Biochemist: This site on a bacterial ester cyclase mixes greasy side chains with serines, acidic groups and exposed backbone. How does a minibinder cover the nonpolar parts while satisfying the polar ones?

The target sequence is: MTLKTIATRWIEEIWRPGDLATFFELHAAQFADRSPSDRPADREAYRQSILDLYAAFPDFFTVIDDLVCDEAAGKAAIRWTATGTHQGAFMGIEPTGRVITFHGIEIIRVVEDRIVERWGEWDGLVIYAQLTSSDALR

The starting binder is: FRDRFRSADTPEERRRIREAVVVLIAFMRYLVDNNGGGQSPLSVQRTVDDGRYLLRNFPGLITPEQRREIEALAAELAREFR

Structure prediction before any mutation:
């Protein structure tokens, strides 16, 4: 598979509603989430964090806005937009029923057709503001 | 923050800044209480910088209690997420 194909599959099969059936096919056993967090960096902890997101936003749906590949490094950068309806507790806020828009950038590194590392960024303050009905940061 | 809050010349601009102060404090408290809340060190630092920007540029729109809260939360986040 190409790096572009793997990145596209990642977004379409993991970051859209479904049963995560291809999660273990796409992520190497030694996968490490290099994004800072209070959870372990391993593949299973990452899988659980995705399930937790879907518990809060069952309809979380991501589109690719931009995709840049560095074949020599085995890395893809993905600029994305996602939406979700707030139906479970998230960031300490009980479900509000609001439709929330997420934006972010992911970098993945791929070895032998499997994702081995991920770096992700999104703007937590903007999401928090949407959950609290603030228009200050629209 | 700097791109969104350059001035406080109109009532609407002032209202938006006051609301942003409230939201920022709540979010900073969330980050402190949740060990960074899954935000990168750079994102946490940006949040700290946003708080310091509001204190520096709009002191008349921030109560003494809000100032103390931002300063305390910013200091704690800076220590934990260097």
């Amino acid at each position: 598979m190409t790096l572009k194909t793997i990145a596209t599959r990642w977004i379409e099969e993991i970051w859209r509603p479904g049963d995560l059936a291809t999660f273990f096919e796409l992520h190497a056993a030694q996968f490490a989430d290099r994004s800072p967090s209070d959870r372990p960096a391993d593949r299973e902890a990452y899988r659980q964090s995705i399930l937790d997101l879907y518990a809060a936003f069952p309809d979380f749906f991501t589109v690719i806005d931009d995709l840049v590949c560095d074949e020599a490094a085995g890395k893809a950068a993905i600029r994305w937009t996602a939406t979700g309806t707030h139906q479970g507790a998230f960031m300490g806020i009980e479900p509000t029923g609001r439709v929330i828009t997420f934006h972010g950038i992911e970098i993945i590194r791929v070895v032998e057709d499997r994702i081995v590392e991920r770096w992700g960024e999104w703007d937590g303050l903007v999401i928090y503001a949407q959950l609290t009905s603030s228009d200050a940061l629209r | 923050f700097r791109d969104r809050f350059r001035s406080a010349d109109t009532p609407e601009e002032r209202r938006r800044i006051r609301e942003a102060v409230v939201v920022l404090i709540a979010f900073m408290r969330y980050l402190v209480d949740n060990n960074g809340g899954g935000q990168s060190p750079l994102s946490v630092q940006r949040t700290v910088d946003d708080g310091r920007y509001l204190l520096r540029n709009f002191p008349g729109l921030i109560t003494p209690e809000q100032r103390r809260e931002i300063e305390a939360l910013a200091a704690e986040l800076a220590r934990e997420f260097r």

Structural biologist: We can compare each mutant with the best design so far. All structures and changes in binding here are computed, not measured.

Biochemist: What does R4→L do in the binder's opening loop?

Structural biologist: R4 rests against target L137. The mutation is predicted to strengthen binding and is kept. L4 only grazes L137, but binder E19 gains contacts with target S133, S134 and L137, so the benefit may be indirect.

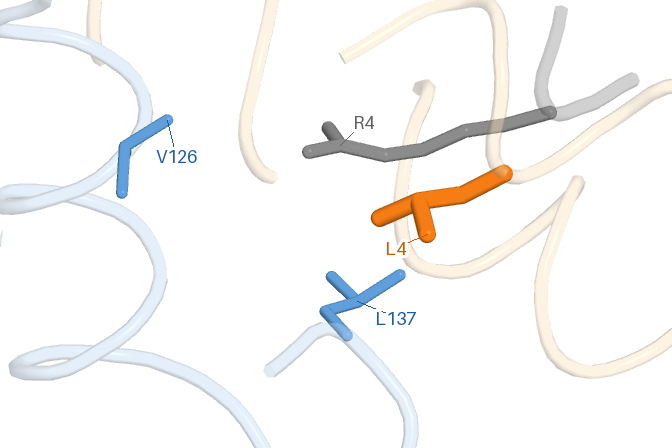
R4→L near target V126 and L137, with the old side chain gray, the new one orange and target residues blue. Dashes in these pictures mark polar contacts in a single prediction; the discussion ignores those that don't recur across predictions.

Biochemist: And Q39→I, in the loop between the helices?

Structural biologist: Q39 touches target W122 and hydrogen-bonds to S37 and the G124 backbone. This mutant is predicted to bind worse and is dropped. I39 keeps S37 and W122 but loses G124, perhaps because its short, branched side chain cannot reach.

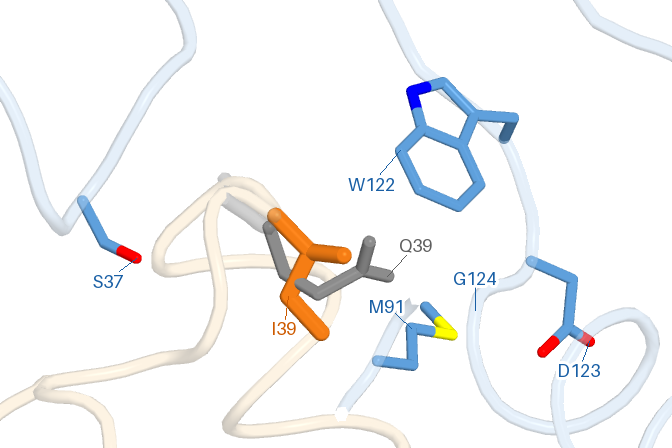
Q39→I beside target S37, W122 and G124.

Biochemist: What about F27→Q, G36→H and L42→N together?

Structural biologist: F27, in helix 1, nestles among target M91, G124, L125 and Y128. Loop residue G36 brushes target S37, and L42, in helix 2, meets target E121. Predicted binding is far weaker, with no reliable bound arrangement. Lost nonpolar packing is plausible, but no single mutation can be blamed.

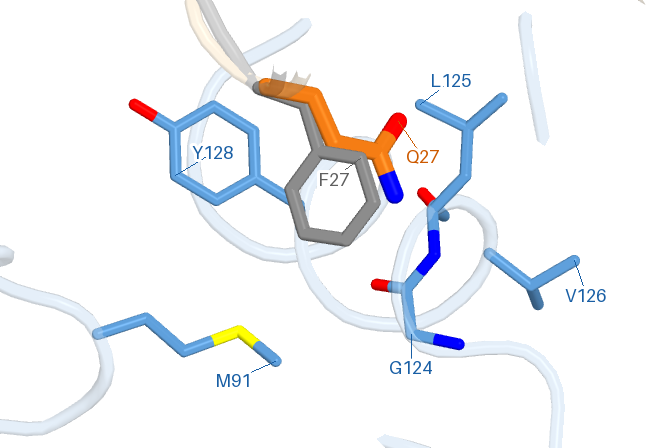
F27→Q overlaid on the earlier pose, among target M91, G124, L125 and Y128.

Biochemist: How does Q39→M fare?

Structural biologist: Again, Q39 engages target S37, W122 and G124. Predicted binding is essentially unchanged, so glutamine stays. Methionine trades the G124 hydrogen bond for packing there, suggesting that this bond is replaceable.

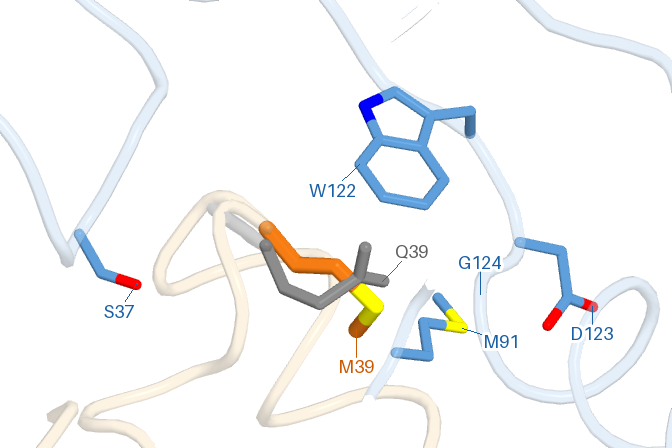
Q39→M beside target S37, W122 and G124.

Biochemist: Suppose we combine E19→H, Q39→E and S40→M?

Structural biologist: E19, in helix 1, hydrogen-bonds to target S134, while Q39 bonds to target S37 and G124, and neighboring S40 to target E121. The combination is predicted to weaken binding greatly. No dependable complex emerges, so disruption of those polar contacts is only a possible cause.

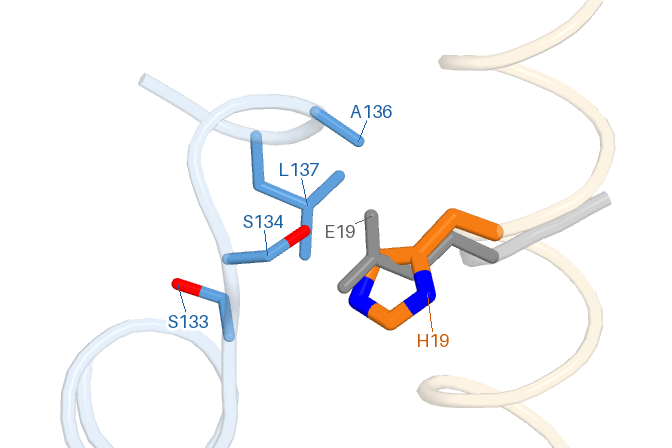
E19→H near target S133, S134 and L137.

Biochemist: And F27→R alone?

Structural biologist: This replaces the ring lying against target M91, G124, L125 and Y128. The mutant is predicted to bind far worse and cannot be placed with confidence. That largely nonpolar patch probably favors a ring over a charge that needs water around it.

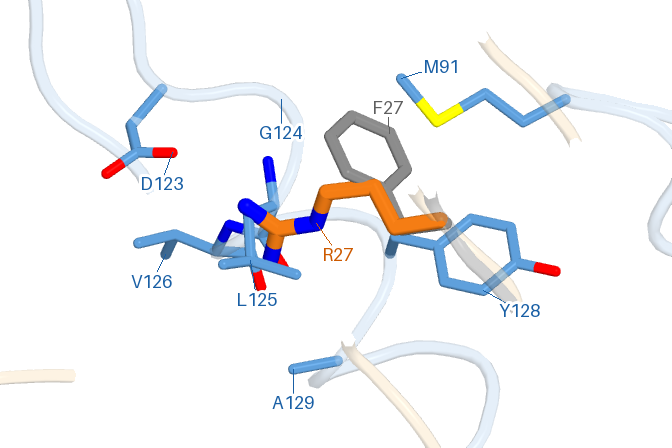
F27→R overlaid on the earlier pose, near target M91, L125 and Y128.

Biochemist: What happens with R46→K, in helix 2?

Structural biologist: R46 makes only glancing contact with target D123. Lysine is predicted to strengthen binding and is carried forward. Its contact with D123 is just as marginal here, so the contacts don't explain the gain.

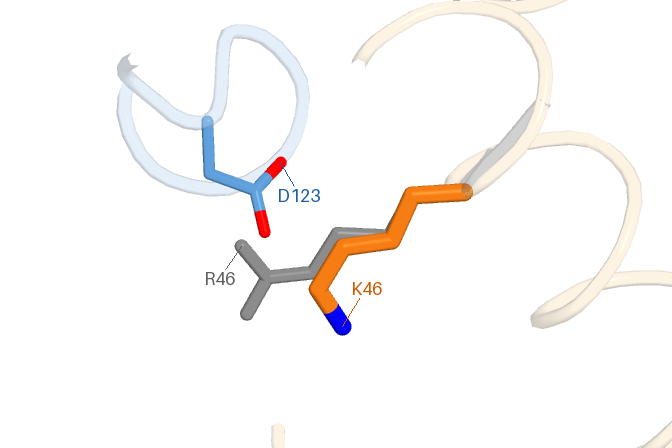
R46→K beside target D123.

Biochemist: How about F27→Y, Y30→W and S40→T?

Structural biologist: F27 occupies its nonpolar patch, Y30 in the same helix touches target M91, and S40 contacts target S35 and E121. This mutant is predicted to bind better, and all three mutations stay. Y27 preserves the ring's contacts, W30 adds a hydrogen bond to the M91 backbone, and T40 keeps the E121 hydrogen bond while adding packing against target E121 and W122. Any of them could contribute.

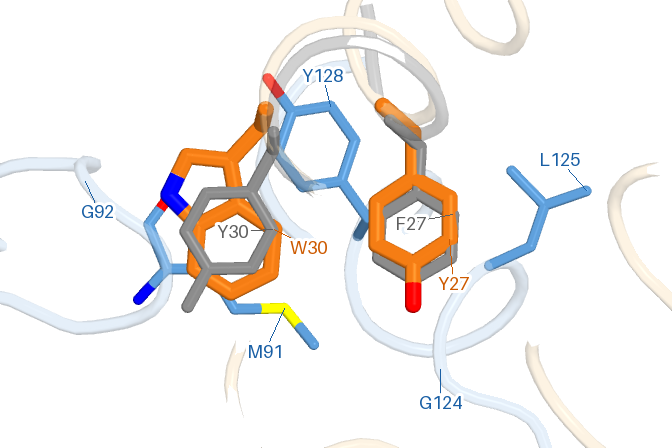
F27→Y and Y30→W near target M91, G92, L125 and Y128.

Biochemist: What of Q39→M with P41→V and V44→I?

Structural biologist: Q39 now hydrogen-bonds to target W122. In helix 2, P41 touches target S37, and V44 has no consistent partner. The set is predicted to strengthen binding and becomes the best design so far. M39 lies against target M91 and W122, with its backbone bonded to S37, which binder V41 and F81 also touch and I44 skims. Methionine alone was neutral earlier, so its companions or its changed surroundings may matter.

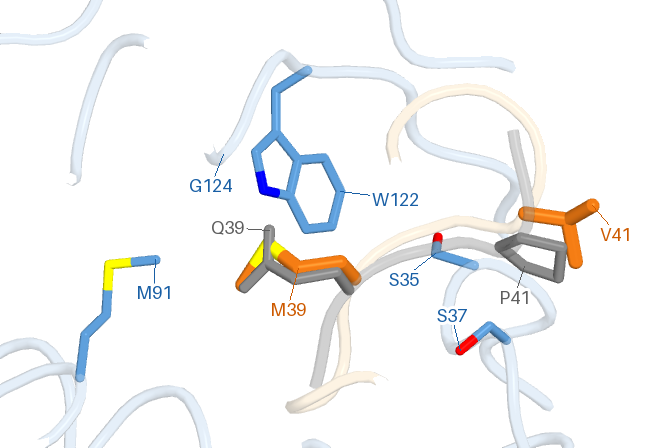
Q39→M and P41→V near target S37, M91 and W122.

Biochemist: And G38→M, in the connecting loop?

Structural biologist: G38 lightly brushes target P36 and W122. The mutation is predicted to weaken binding, although M38 packs against P36. The loop may need glycine's backbone freedom.

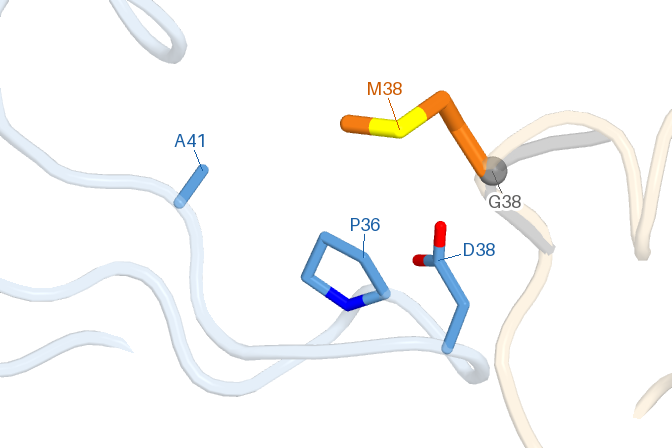
G38→M near target P36, D38 and A41.

Biochemist: What do R16→Y, Y27→L and T40→Y do?

Structural biologist: R16, in helix 1, bonds to the backbone of target A136. Y27 covers the patch around target L125, and T40 sits among target S35, E121 and W122. Binding is predicted to be much worse, and no trustworthy pose results. Ring loss at binder position 27 or crowding at 40 might be responsible.

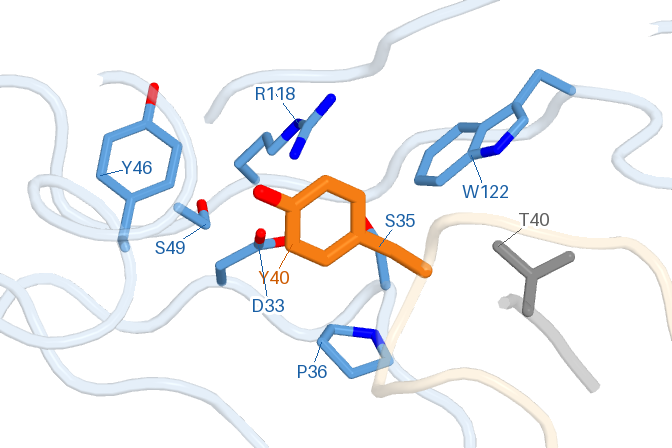
T40→Y overlaid on the earlier pose, near target S35, P36 and W122.

Biochemist: Consider F5→Q, A26→M and M39→F.

Structural biologist: F5, in the opening loop, touches target L137. A26, in helix 1, meets target Y128, and M39 meets target M91 and W122. The mutant is predicted to bind worse. M26 and F39 retain those partners, but Q5 lets go of L137 and binder E19 loses its hydrogen bonds to target S134, which may account for the decline.

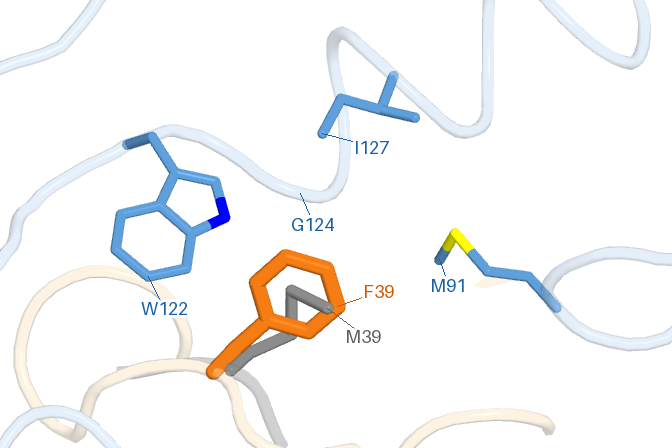
M39→F beside target M91, W122 and G124.

Biochemist: What about L24→R, in helix 1?

Structural biologist: L24 leans on target L125. Arginine is predicted to weaken binding. It hardly reaches L125, and binder Y27 loses contact with target M91, suggesting that leucine supports the surrounding nonpolar packing.

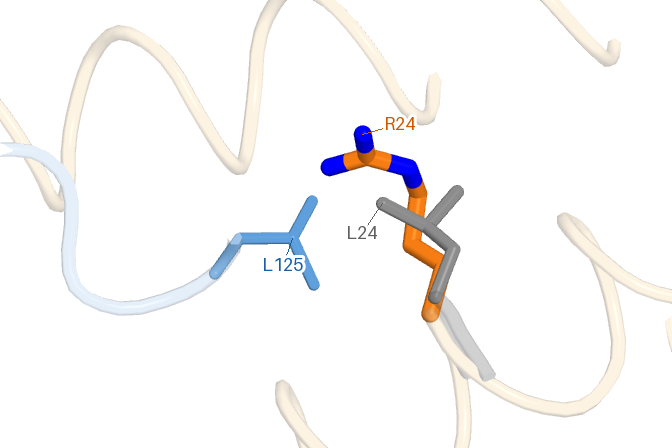
L24→R beside target L125.

Biochemist: And F5→W, V23→E and Y27→L?

Structural biologist: F5 touches target L137, V23 in helix 1 contacts target A129, S133 and L137, and Y27 spans its usual patch. These mutations are predicted to weaken binding sharply, and the binder shifts. W5 and E23 find new hydrogen bonds, but L27 keeps only target Y128. Both the missing ring and a charge replacing valine could be costly.

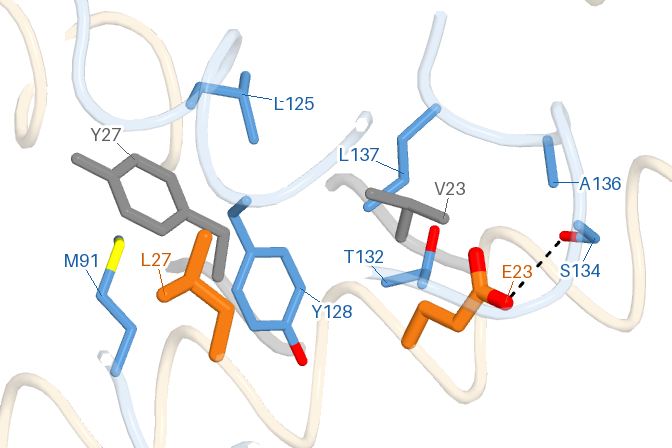
V23→E and Y27→L near target Y128, T132, S134 and L137.

Biochemist: How do L4→I, M39→I and L42→H compare?

Structural biologist: L4 grazes target L137, M39 rests on target M91 and W122, and L42 meets target E121. This mutant is predicted to bind worse. I4 packs against L137 and H42 hydrogen-bonds to E121, but I39 loses methionine's packing. That echoes the earlier isoleucine result, without isolating the cause.

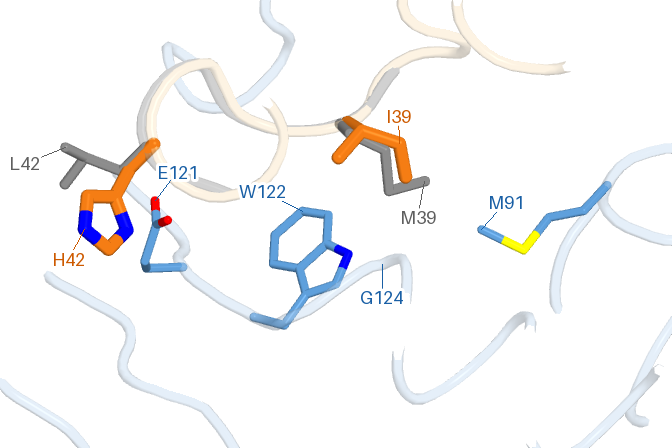
M39→I and L42→H near target M91, E121 and W122.

Biochemist: What does F81→T do in the binder's tail?

Structural biologist: F81 lies against target S37. Predicted binding is about the same, and phenylalanine stays. T81 has no lasting contact, so that packing seems dispensable.

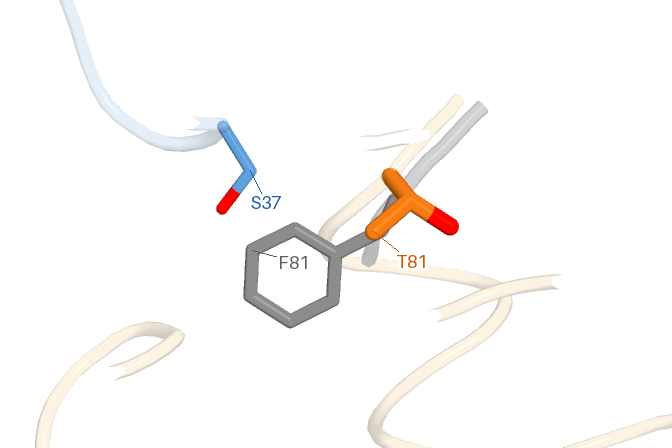
F81→T near target S37.

Biochemist: And A26→L, D50→A and F81→M?

Structural biologist: A26 touches target Y128, and F81 touches target S37. D50, in helix 2, contacts target L125 and sits near the similarly charged D123. The combination is predicted to weaken binding. L26 keeps Y128, M81 disengages, A50 scarcely meets L125, and binder K46 loses its packing against D123. These losses may outweigh any relief of charge repulsion.

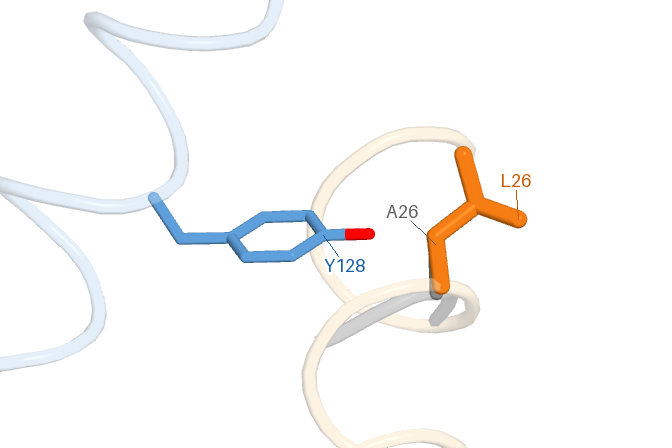
A26→L beside target Y128.

Biochemist: Which design comes out best overall?

Structural biologist: The one carrying R4→L, F27→Y, Y30→W, Q39→M, S40→T, P41→V, V44→I and R46→K. It is predicted to bind far better than the start, with a confidently modelled interface.

Its sequence is: FRDLFRSADTPEERRRIREAVVVLIAYMRWLVDNNGGGMTVLSIQKTVDDGRYLLRNFPGLITPEQRREIEALAAELAREFR

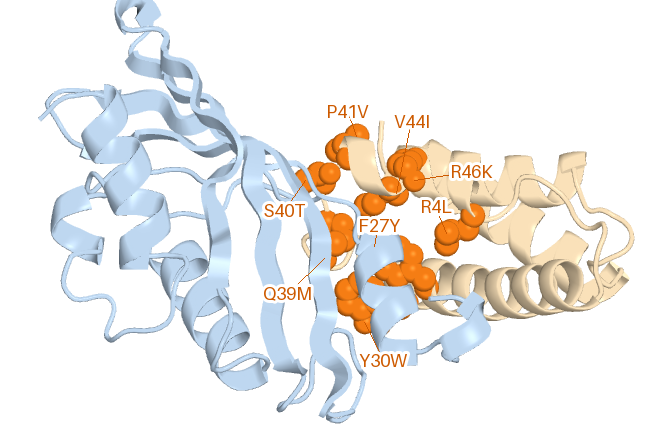
The whole final complex, with the target pale blue, the binder pale orange and side chains that differ from the start as orange spheres.

Biochemist: So what does this target want from a binder?

Structural biologist: The predictions favor a nonpolar face on helix 1, with an aromatic ring at 27 against target M91, G124, L125 and Y128, supported by binder V23, L24 and W30. Beside that face, binder R16 and E19 supply hydrogen bonds to target A136 and S134.

In the binder's connecting loop, they favor glycine at 38, a flexible side chain such as methionine at 39, and a small hydroxyl-bearing residue at 40 for target E121. Lysine is preferred to arginine at 46, and forms a salt bridge with target D123 in the final model.

They argue against arginine at 24 or 27 and isoleucine at 39. Leucine or glutamine at 27, an acid at 23 and bulk at 40 also look best avoided, though that evidence comes only from combined mutations.